Q: Let's take a nanobody against a Glyoxylase I family protein from Silvimonas, and number both chains sequentially from their first residue.
Target sequence: MTDAHLADHLLHLEQQLHQQNIRADAAALGQLLADDYFEHGINGTHWHKSAVIEALAQETFSERRISQFVLTRLAPDTALVTYAAERLATAQRPGARSLRSSIWQQREARWQMIFHQGTPLSSP
Starting binder sequence: QVQLQESGGGLVQAGDSLRLSCTTSGSTGIPSWMGWFRQAPGEEREFGASIDLFGSPQYADSVKGRFTISRDNAKNTVYLQMNSLKAEDTAVYYCAAEILGASAFYFDEFYWGQGTQVTVSS

Here is the predicted structure of the unmutated complex.
């Protein structure tokens, strides 16, 4: 798979994680997140796969859009993706922008996310 | 559970100043956004002022130049200094906050305070 094809594939997988129906579906998340998935929270905590799946089942999620998506191949089976994400403002809630980083790794026949972290940006 | 507690409302004369405070408690995260909305009788709740995690403020045109928002991250508190108050500023002022928890993938929570009455008599 070329880097261009891999970038398109991983963008699609990231976009699935931005859909409320996928985020509320533990089986779908189980296919997208590796068993050793972890993330760093803004206050220095670690989150692992089972805790993430439980948290997302309880959320109210607002649409976010991905832009500036870049793939960097770290190894034949490992890629870093970086992008900007934006939640648009409404009359009742502010917009939010962040920079995001994910590490994806090919596990058998599928790519799974092994790491995610976001950095909030100042509102325009 | 997360709670927002407002204080500082009251009855004042036109031209006076008031300072509102709102403190966030019950959260392990730092508020990424704090702000004030207001609702006059018979009207919808409208944006007044906000401040983000980095101290960048935003103001509605109706209050720009008269109101100043600031935050003290060590106290998880946002302040609204309201100067040159007008009768049109009479409203219930609601604190709001967006809390970034130690949370999974895009999990953000948004909370409202109970509101504090500000009445400006002419």
């Amino acid at each position: 798979m070329t880097d261009a094809h891999l970038a398109d594939h991983l963008l699609h997988l990231e976009q699935q994680l931005h859909q409320q129906n996928i985020r509320a579906d533990a089986a779908a998340l189980g296919q997208l997140l590796a068993d050793d998935y972890f993330e760093h929270g803004i206050n220095g905590t670690h989150w692992h796969k089972s805790a993430v799946i439980e948290a997302l089942a309880q959320e109210t999620f607002s649409e976010r859009r991905i832009s500036q998506f870049v793939l960097t191949r770290l190894a034949p089976d490992t890629a870093l993706v970086t992008y900007a994400a934006e939640r648009l403002a409404t009359a009742q809630r502010p917009g939010a922008r962040s920079l995001r980083s994910s590490i994806w790794q090919q596990r058998e026949a599928r790519w799974q996310m092994i790491f995610h972290q976001g950095t909030p940006l100042s509102s325009p | 559970q997360v709670q927002l507690q407002e204080s500082g409302g009251g009855l004042v004369q036109a031209g006076d100043s008031l300072r509102l405070s709102c403190t966030t408690s019950g959260s392990t995260g730092i508020p990424s956004w704090m702000g004030w909305f207001r609702q006059a009788p018979g009207e919808e709740r409208e944006f007044g002022a906000s401040i983000d995690l980095f101290g960048s403020p935003q103001y509605a045109d109706s209050v720009k130049g008269r109101f100043t928002i600031s935050r003290d991250n060590a106290k998880n508190t946002v302040y609204l200094q309201m100067n040159s108050l007008k009768a049109e500023d009479t409203a219930v002022y609601y604190c709001a906050a967006e809390i970034l928890g130690a949370s999974a993938f895009y999990f953000d929570e948004f909370y409202w305070g109970q509101g504090t009455q500000v009445t400006v008599s002419s």
How does the starting design sit?

A: Mostly on its third loop, CDR3. Keep in mind that everything here is computed, not measured: the complexes are predicted structures, and each verdict on binding comes from how their interfaces score. In the starting model, binder E98 and D108 form salt bridges with target arginines (R87 and R93 for E98, R64 and R87 for D108). Binder L100 rests on the target's I42 and P120, A102 on T45 and W47, and F105 on L17, M113 and H116. Y106 reaches H18, R64, Y83, A85 and R100, while F110 covers R93 and P94. The other loops help at the edge: W33 meets P94, D52 hydrogen-bonds to S122, and F54 lies over P120, L121 and S122.

Q: The first mutant combines T28->Y, L100->Q and Y106->R. T28 offers a backbone hydrogen bond to the target's N43; L100 and Y106 make the contacts you just listed. Does this leave the binder binding better or worse than the running best, which is still the start?

A: Worse, by prediction. Y28 now leans on the target's T45, Q100 keeps I42 but loses P120, and R106 lies against R23 and L56. A likely problem is charge: R106 sits close to R23, and two positive groups repel. The three mutations come together, so none can be blamed alone.

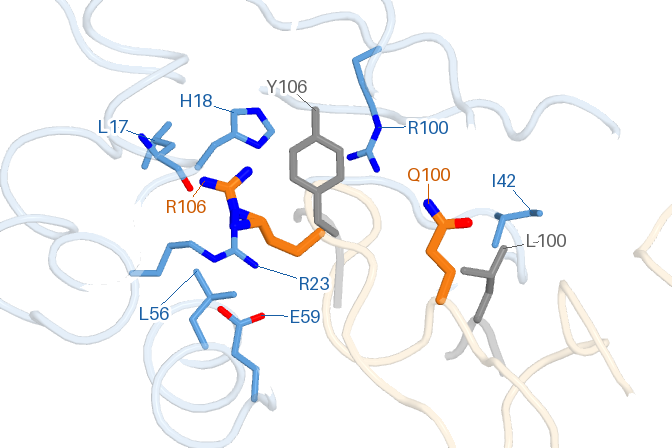
Y106->R and L100->Q near target residues R23, I42, L56 and R100, with the old side chains gray, the new ones orange and the target's residues blue. In every panel, a dashed line is a polar contact in that particular model; the description keeps to bonds found in a majority of the models.

Q: Next, from the same start: S56->A, S103->P, E109->M and F110->Q. S56 only grazes the target's S122 and S123, S103 grazes E39 and W47, and E109 grazes R93. F110 is the substantial one, against R93 and P94. Does the mutant outperform the running best?

A: No, it is predicted to underperform. The model finds no placement it trusts, so there are no new contacts to read. One plausible factor is F110->Q, which trades a broad aromatic face for a smaller polar group, but the test doesn't separate it from the rest.

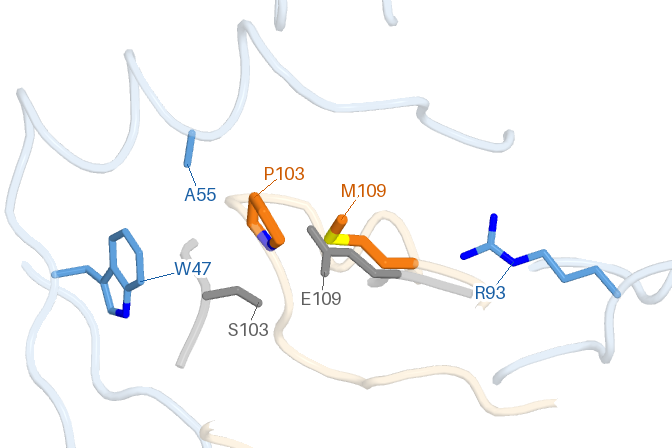
S103->P and E109->M, laid onto the earlier design's pose, near target residues W47, A55 and R93.

Q: Now A102->D, F105->L and F107->P. A102 touches the target's T45 and W47 and has a backbone hydrogen bond to W47. F105 packs against L17, M113 and H116, with backbone hydrogen bonds to R23 and E39. F107 lies on E59. Does this compromise binding?

A: No, it's a predicted improvement, and it becomes the running best. D102 hydrogen-bonds to the backbone of the target's I42 and N43 and to the side chains of T45 and W47, and its own backbone pairs with I42. L105 keeps H116 and the R23 bond but gives up L17 and M113; P107 stays on E59. The likely gain is D102, whose acidic, polar side chain can use hydrogen-bonding groups that alanine cannot, though the mutations aren't isolated.

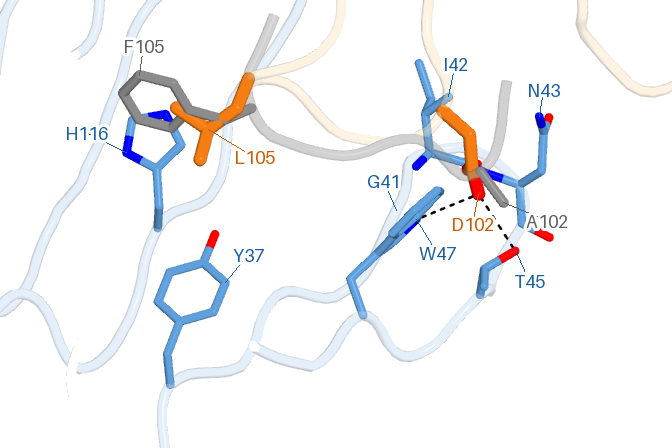
A102->D and F105->L near target residues I42, N43, T45, W47 and H116.

Q: On that new running best, take G101->R, A104->S and F110->Q. G101 just brushes the target's I42, A104 makes backbone hydrogen bonds to E39, R64 and R100, and F110 still covers R93 and P94. Better or worse?

A: Worse, the predictions say. R101 finds nothing beyond the same light touch on I42. S104 keeps its backbone bonds to E39 and R100, loses the one to R64, and adds a side-chain bond to the backbone of G118. Q110 bonds to the backbone of Q92 and stays on R93, but leaves P94. That lost aromatic contact may matter, though the three mutations are tested only as a set.

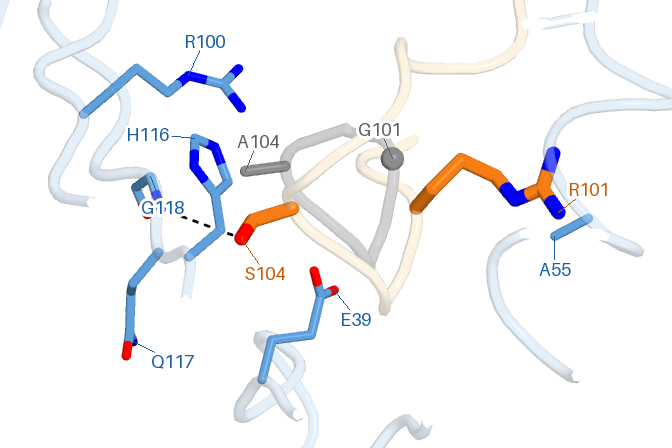
A104->S and G101->R near target residues E39, R100, Q117 and G118.

Q: T28->M, D102->P and F110->Q, then. T28 now barely reaches the target's N43, D102 has its network around I42, N43, T45 and W47, and F110 is on R93 and P94. Does the mutant outperform the running best?

A: No, it is predicted to underperform by a wide margin. P102 keeps only W47, M28 has no lasting contact, Q110 just grazes Q92 and R93, and the whole binder shifts on the target. Proline's side chain can't form hydrogen bonds, so losing the D102 network is a reasonable suspect, with the other two mutations still in play.

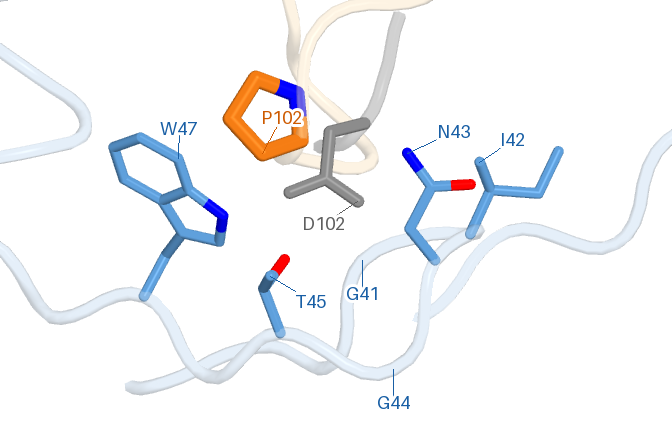
D102->P near target residues G41, I42, N43, T45 and W47.

Q: What about G29->K, E98->N and L105->K? G29 skims the target's N43, E98 holds its salt bridges with R87 and R93, and L105 packs on H116 with a backbone hydrogen bond to R23. Does this compromise binding relative to the running best?

A: Yes, severely, according to the model, which no longer places the binder reliably. With no trustworthy contacts, the reason is a guess: N98 has no charge to pair with the two arginines. K105 could be equally to blame.

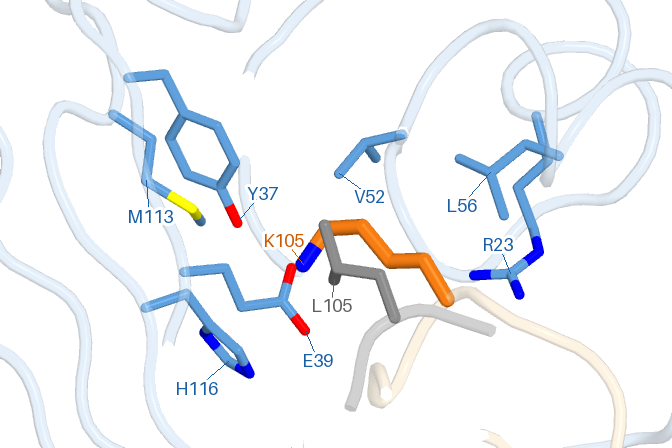
L105->K near target residues R23, V52, L56, M113 and H116.

Q: Four at once: Q58->N, G101->R, A104->S and Y106->L. Q58 hydrogen-bonds to the backbone of the target's P124, and G101 only brushes I42. A104 makes backbone bonds to E39, R64 and R100. Y106 packs on A55 and E59, with a backbone bond to R64. Better or worse?

A: Better, by prediction, and this is the new running best. N58 loses its contact, and D108 gives up its salt bridges with R64 and R87. In return, R101 forms a salt bridge with the target's E59. S104 adds side-chain hydrogen bonds to E39, R100 and the backbone of G118, and L106 settles on W47, A55 and L56. A nonpolar leucine suits that greasy patch, which may be part of the gain. G101->R and A104->S also appeared in the losing mutant with F110->Q, so their effect seems to depend on company.

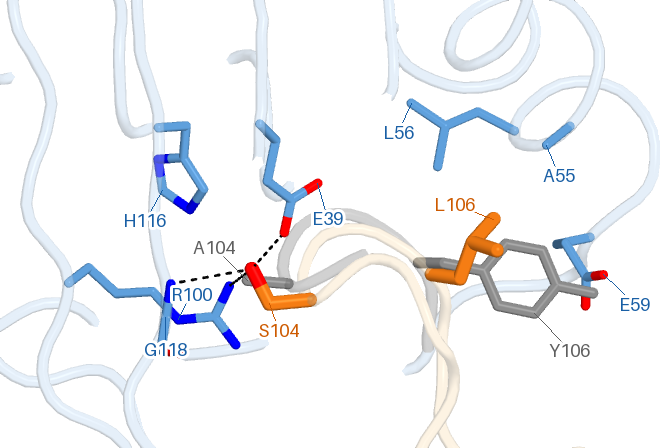
A104->S and Y106->L near target residues E39, A55, L56, R100 and G118.

Q: From there, S56->R, D102->A, S104->G and F110->Y. S56 grazes the target's S122; D102 has its hydrogen-bond network; S104 bonds with E39, R100 and G118; F110 packs on R93 and P94. Does it outperform the running best?

A: No, it falls far short in the predictions. R56 does gain hydrogen bonds to the backbone of S123 and P124, and Y110 keeps R93 and P94 while adding a bond to the backbone of Q92. But A102 is left with glancing contacts, G104 with one backbone bond to R100, and the pose shifts. Losing two polar side chains from the middle of the interface probably outweighs gains at its edge.

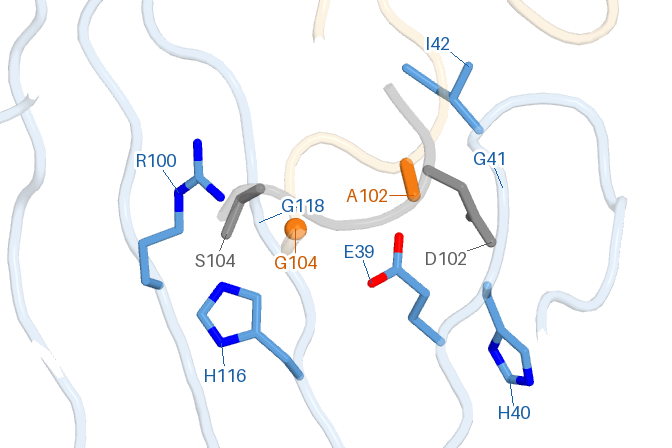
D102->A and S104->G, with the old binder laid onto the new pose, near target residues E39, I42, R100 and G118.

Q: I30->M, F54->Y and R101->G next. I30 packs on the target's I42, F54 on L121 and S122, and R101 has its salt bridge with E59. Does this compromise binding?

A: No, it roughly matches the running best in the predictions, so the running best stays as it was. M30 loses its steady contact and G101 its salt bridge. Y54 keeps L121 and S122 and adds a hydrogen bond to the backbone of P120, while D108 regains its salt bridges with R64 and R87. The gains may simply offset the losses.

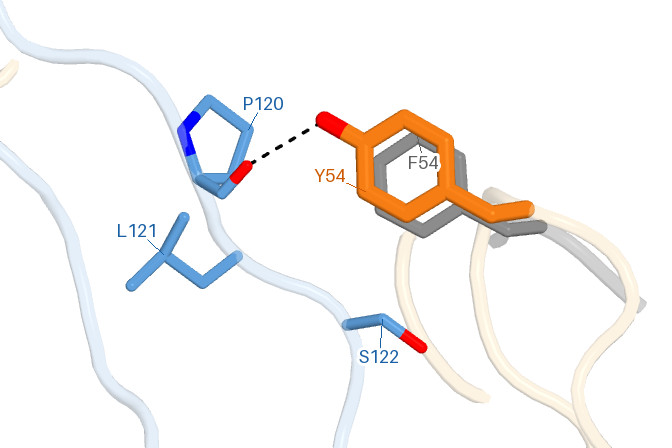
F54->Y near target residues P120, L121 and S122.

Q: Now S103->W, L105->I and D108->K. S103 hydrogen-bonds to the target's E39 and packs on W47. L105 sits on V52 and H116 with its backbone bond to R23, and D108 has a backbone bond to R93. Better or worse?

A: Far worse, as modelled, with no dependable placement to inspect. K108 would bring a positive charge to a neighborhood of target arginines, which is one likely cause. The bulky W103 is another candidate, and nothing here separates them.

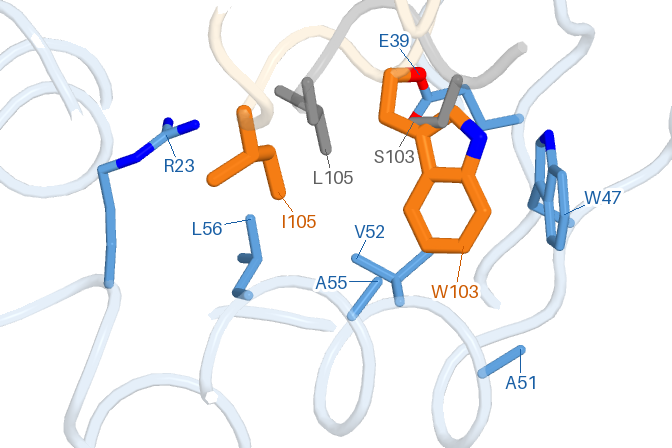
L105->I and S103->W near target residues R23, E39, W47, V52 and L56.

Q: L100->I, S104->E and L105->F? L100 packs on the target's I42 and P120, S104 bonds with E39, R100 and G118, and L105 touches V52 and H116. Does the mutant outperform the running best?

A: No, it is expected to underperform badly. Yet many contacts look healthy: E104 forms a salt bridge with R100, F105 spreads over L17, L56, M113 and H116, and D108 regains its arginine partners. Against that, I100 loses P120, and contacts from T28, I30 and D52 disappear. E104 also puts a negative charge near the target's E39, which may hurt, but the contacts don't fully explain so large a drop.

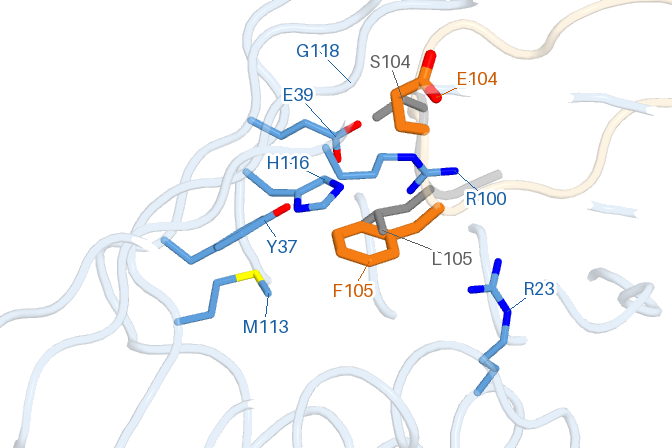
L105->F and S104->E near target residues E39, R100, M113, H116 and G118.

Q: Then I30->K, L106->A and F110->T. I30 packs on the target's I42, L106 on W47, A55 and L56, and F110 on R93 and P94. Does this compromise binding?

A: Yes, heavily, in the predictions. K30 only skims N43, A106 makes faint contact with R23, A55 and L56, and T110 just grazes R93. R101 also loses its salt bridge with E59. All three mutations remove nonpolar surface, so weaker packing is the natural inference, without saying which one costs most.

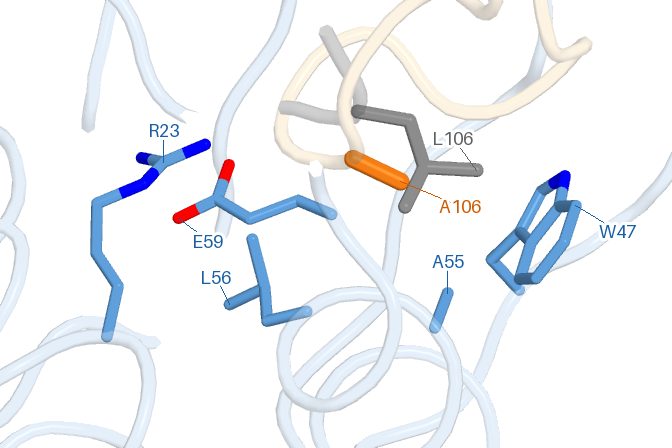
L106->A near target residues R23, W47, A55 and L56.

Q: S103->N, L105->N, L106->N and F110->Y. S103 touches the target's E39 and W47, L105 V52 and H116, L106 W47, A55 and L56, and F110 R93 and P94. Better or worse than the running best?

A: Far worse, by prediction, and again without a credible pose. Asparagine is polar, so putting it at 105 and 106 likely sacrifices the nonpolar packing both leucines provide. The set doesn't show how much S103->N or F110->Y adds.

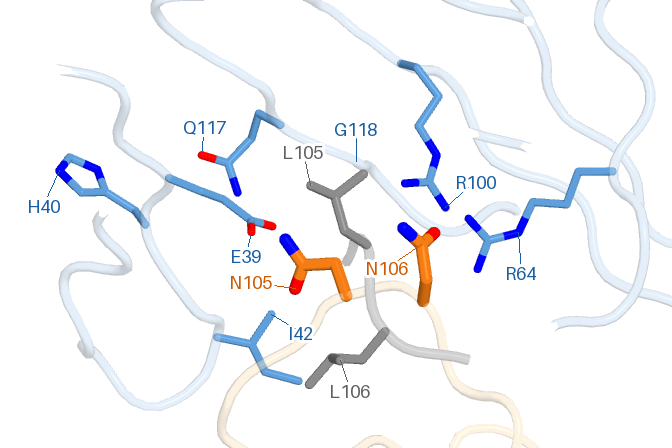
L105->N and L106->N, laid onto the earlier design's pose, near target residues E39, I42, R100 and G118.

Q: L53->M, P57->T and E109->R. Neither L53 nor P57 has a steady contact with the target, and E109 only brushes R93. Does this one outperform the running best?

A: Yes, it is predicted to outperform, and it takes over as the running best. M53 and T57 still touch nothing steadily. R109 forms a salt bridge with the target's E59, the same acid R101 pairs with, and F54 picks up P120. The new pairing of opposite charges is the likeliest source, though a contribution from the other two can't be excluded.

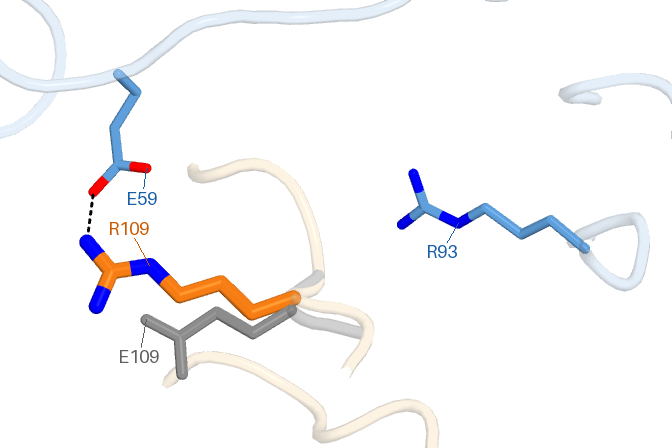
E109->R near target residues E59 and R93.

Q: And E98->F, L100->P and D102->S? E98 pairs with the target's R87 and R93, L100 packs on P120, and D102 has its network around I42, N43, T45 and W47. Does this compromise binding?

A: Yes, drastically, by the model's reckoning, and no reliable pose emerges. The mutant removes two acidic side chains from the interface, so lost charge pairing and hydrogen bonding probably contribute. L100->P may add to the damage.

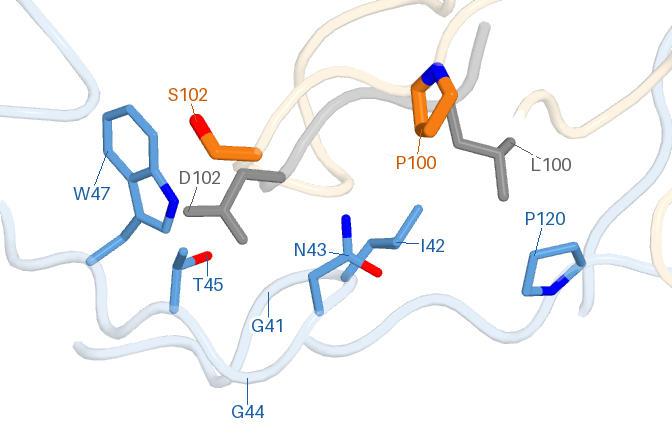
D102->S and L100->P near target residues I42, N43, T45, W47 and P120.

Q: So which design finishes on top?

A: The mutant that brought in E109->R, together with everything carried forward before it. It is predicted to bind far better than the start, with a confidently modelled interface, though whether it really binds is unknown.
Final binder sequence: QVQLQESGGGLVQAGDSLRLSCTTSGSTGIPSWMGWFRQAPGEEREFGASIDMFGSTNYADSVKGRFTISRDNAKNTVYLQMNSLKAEDTAVYYCAAEILRDSSLLPDRFYWGQGTQVTVSS

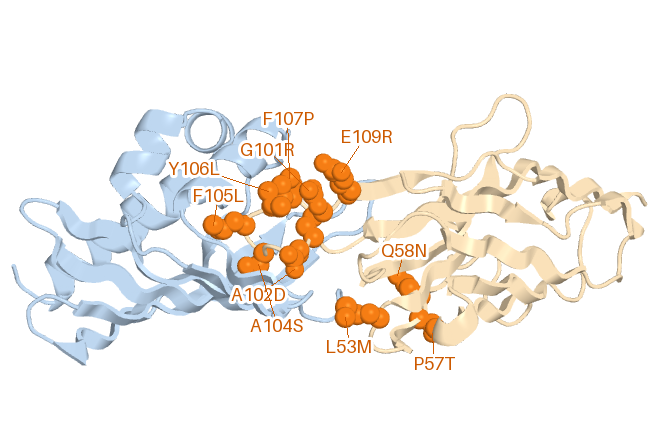
The whole final complex, with the target pale blue, the binder pale orange and the side chains that differ from the start shown as orange spheres.

Q: What does this target want from a binder, then?

A: The predictions favor a CDR3 that matches each patch in kind. At 102 they favor aspartate, for the hydrogen bonds around the target's I42, N43, T45 and W47; every mutant that replaces it, with proline, alanine or serine, falls far behind, though always alongside other mutations. At 104, a small polar serine suits E39, R100 and G118, while glycine and glutamate both appear in losing sets.

At 105 and 106, leucines suit the nonpolar ground around V52, A55, L56 and H116. Lysine or asparagine at 105, and arginine, alanine or asparagine at 106, are best avoided. At 98, an acid answers R87 and R93, and a lysine at 108 looks risky near the same arginines. Facing E59, arginine at 109 looks useful; arginine at 101 can pair there too, but glycine does about as well in one combination.

Around the rim, keep an aromatic at 54, where phenylalanine and tyrosine both pack, and phenylalanine at 110, since glutamine and threonine give up contact with P94. Leucine at 100 is the safer choice, as glutamine, isoleucine and proline appear only in losing sets. Most of these mutations were tested in groups, so treat each preference as a good first guess, not a settled rule.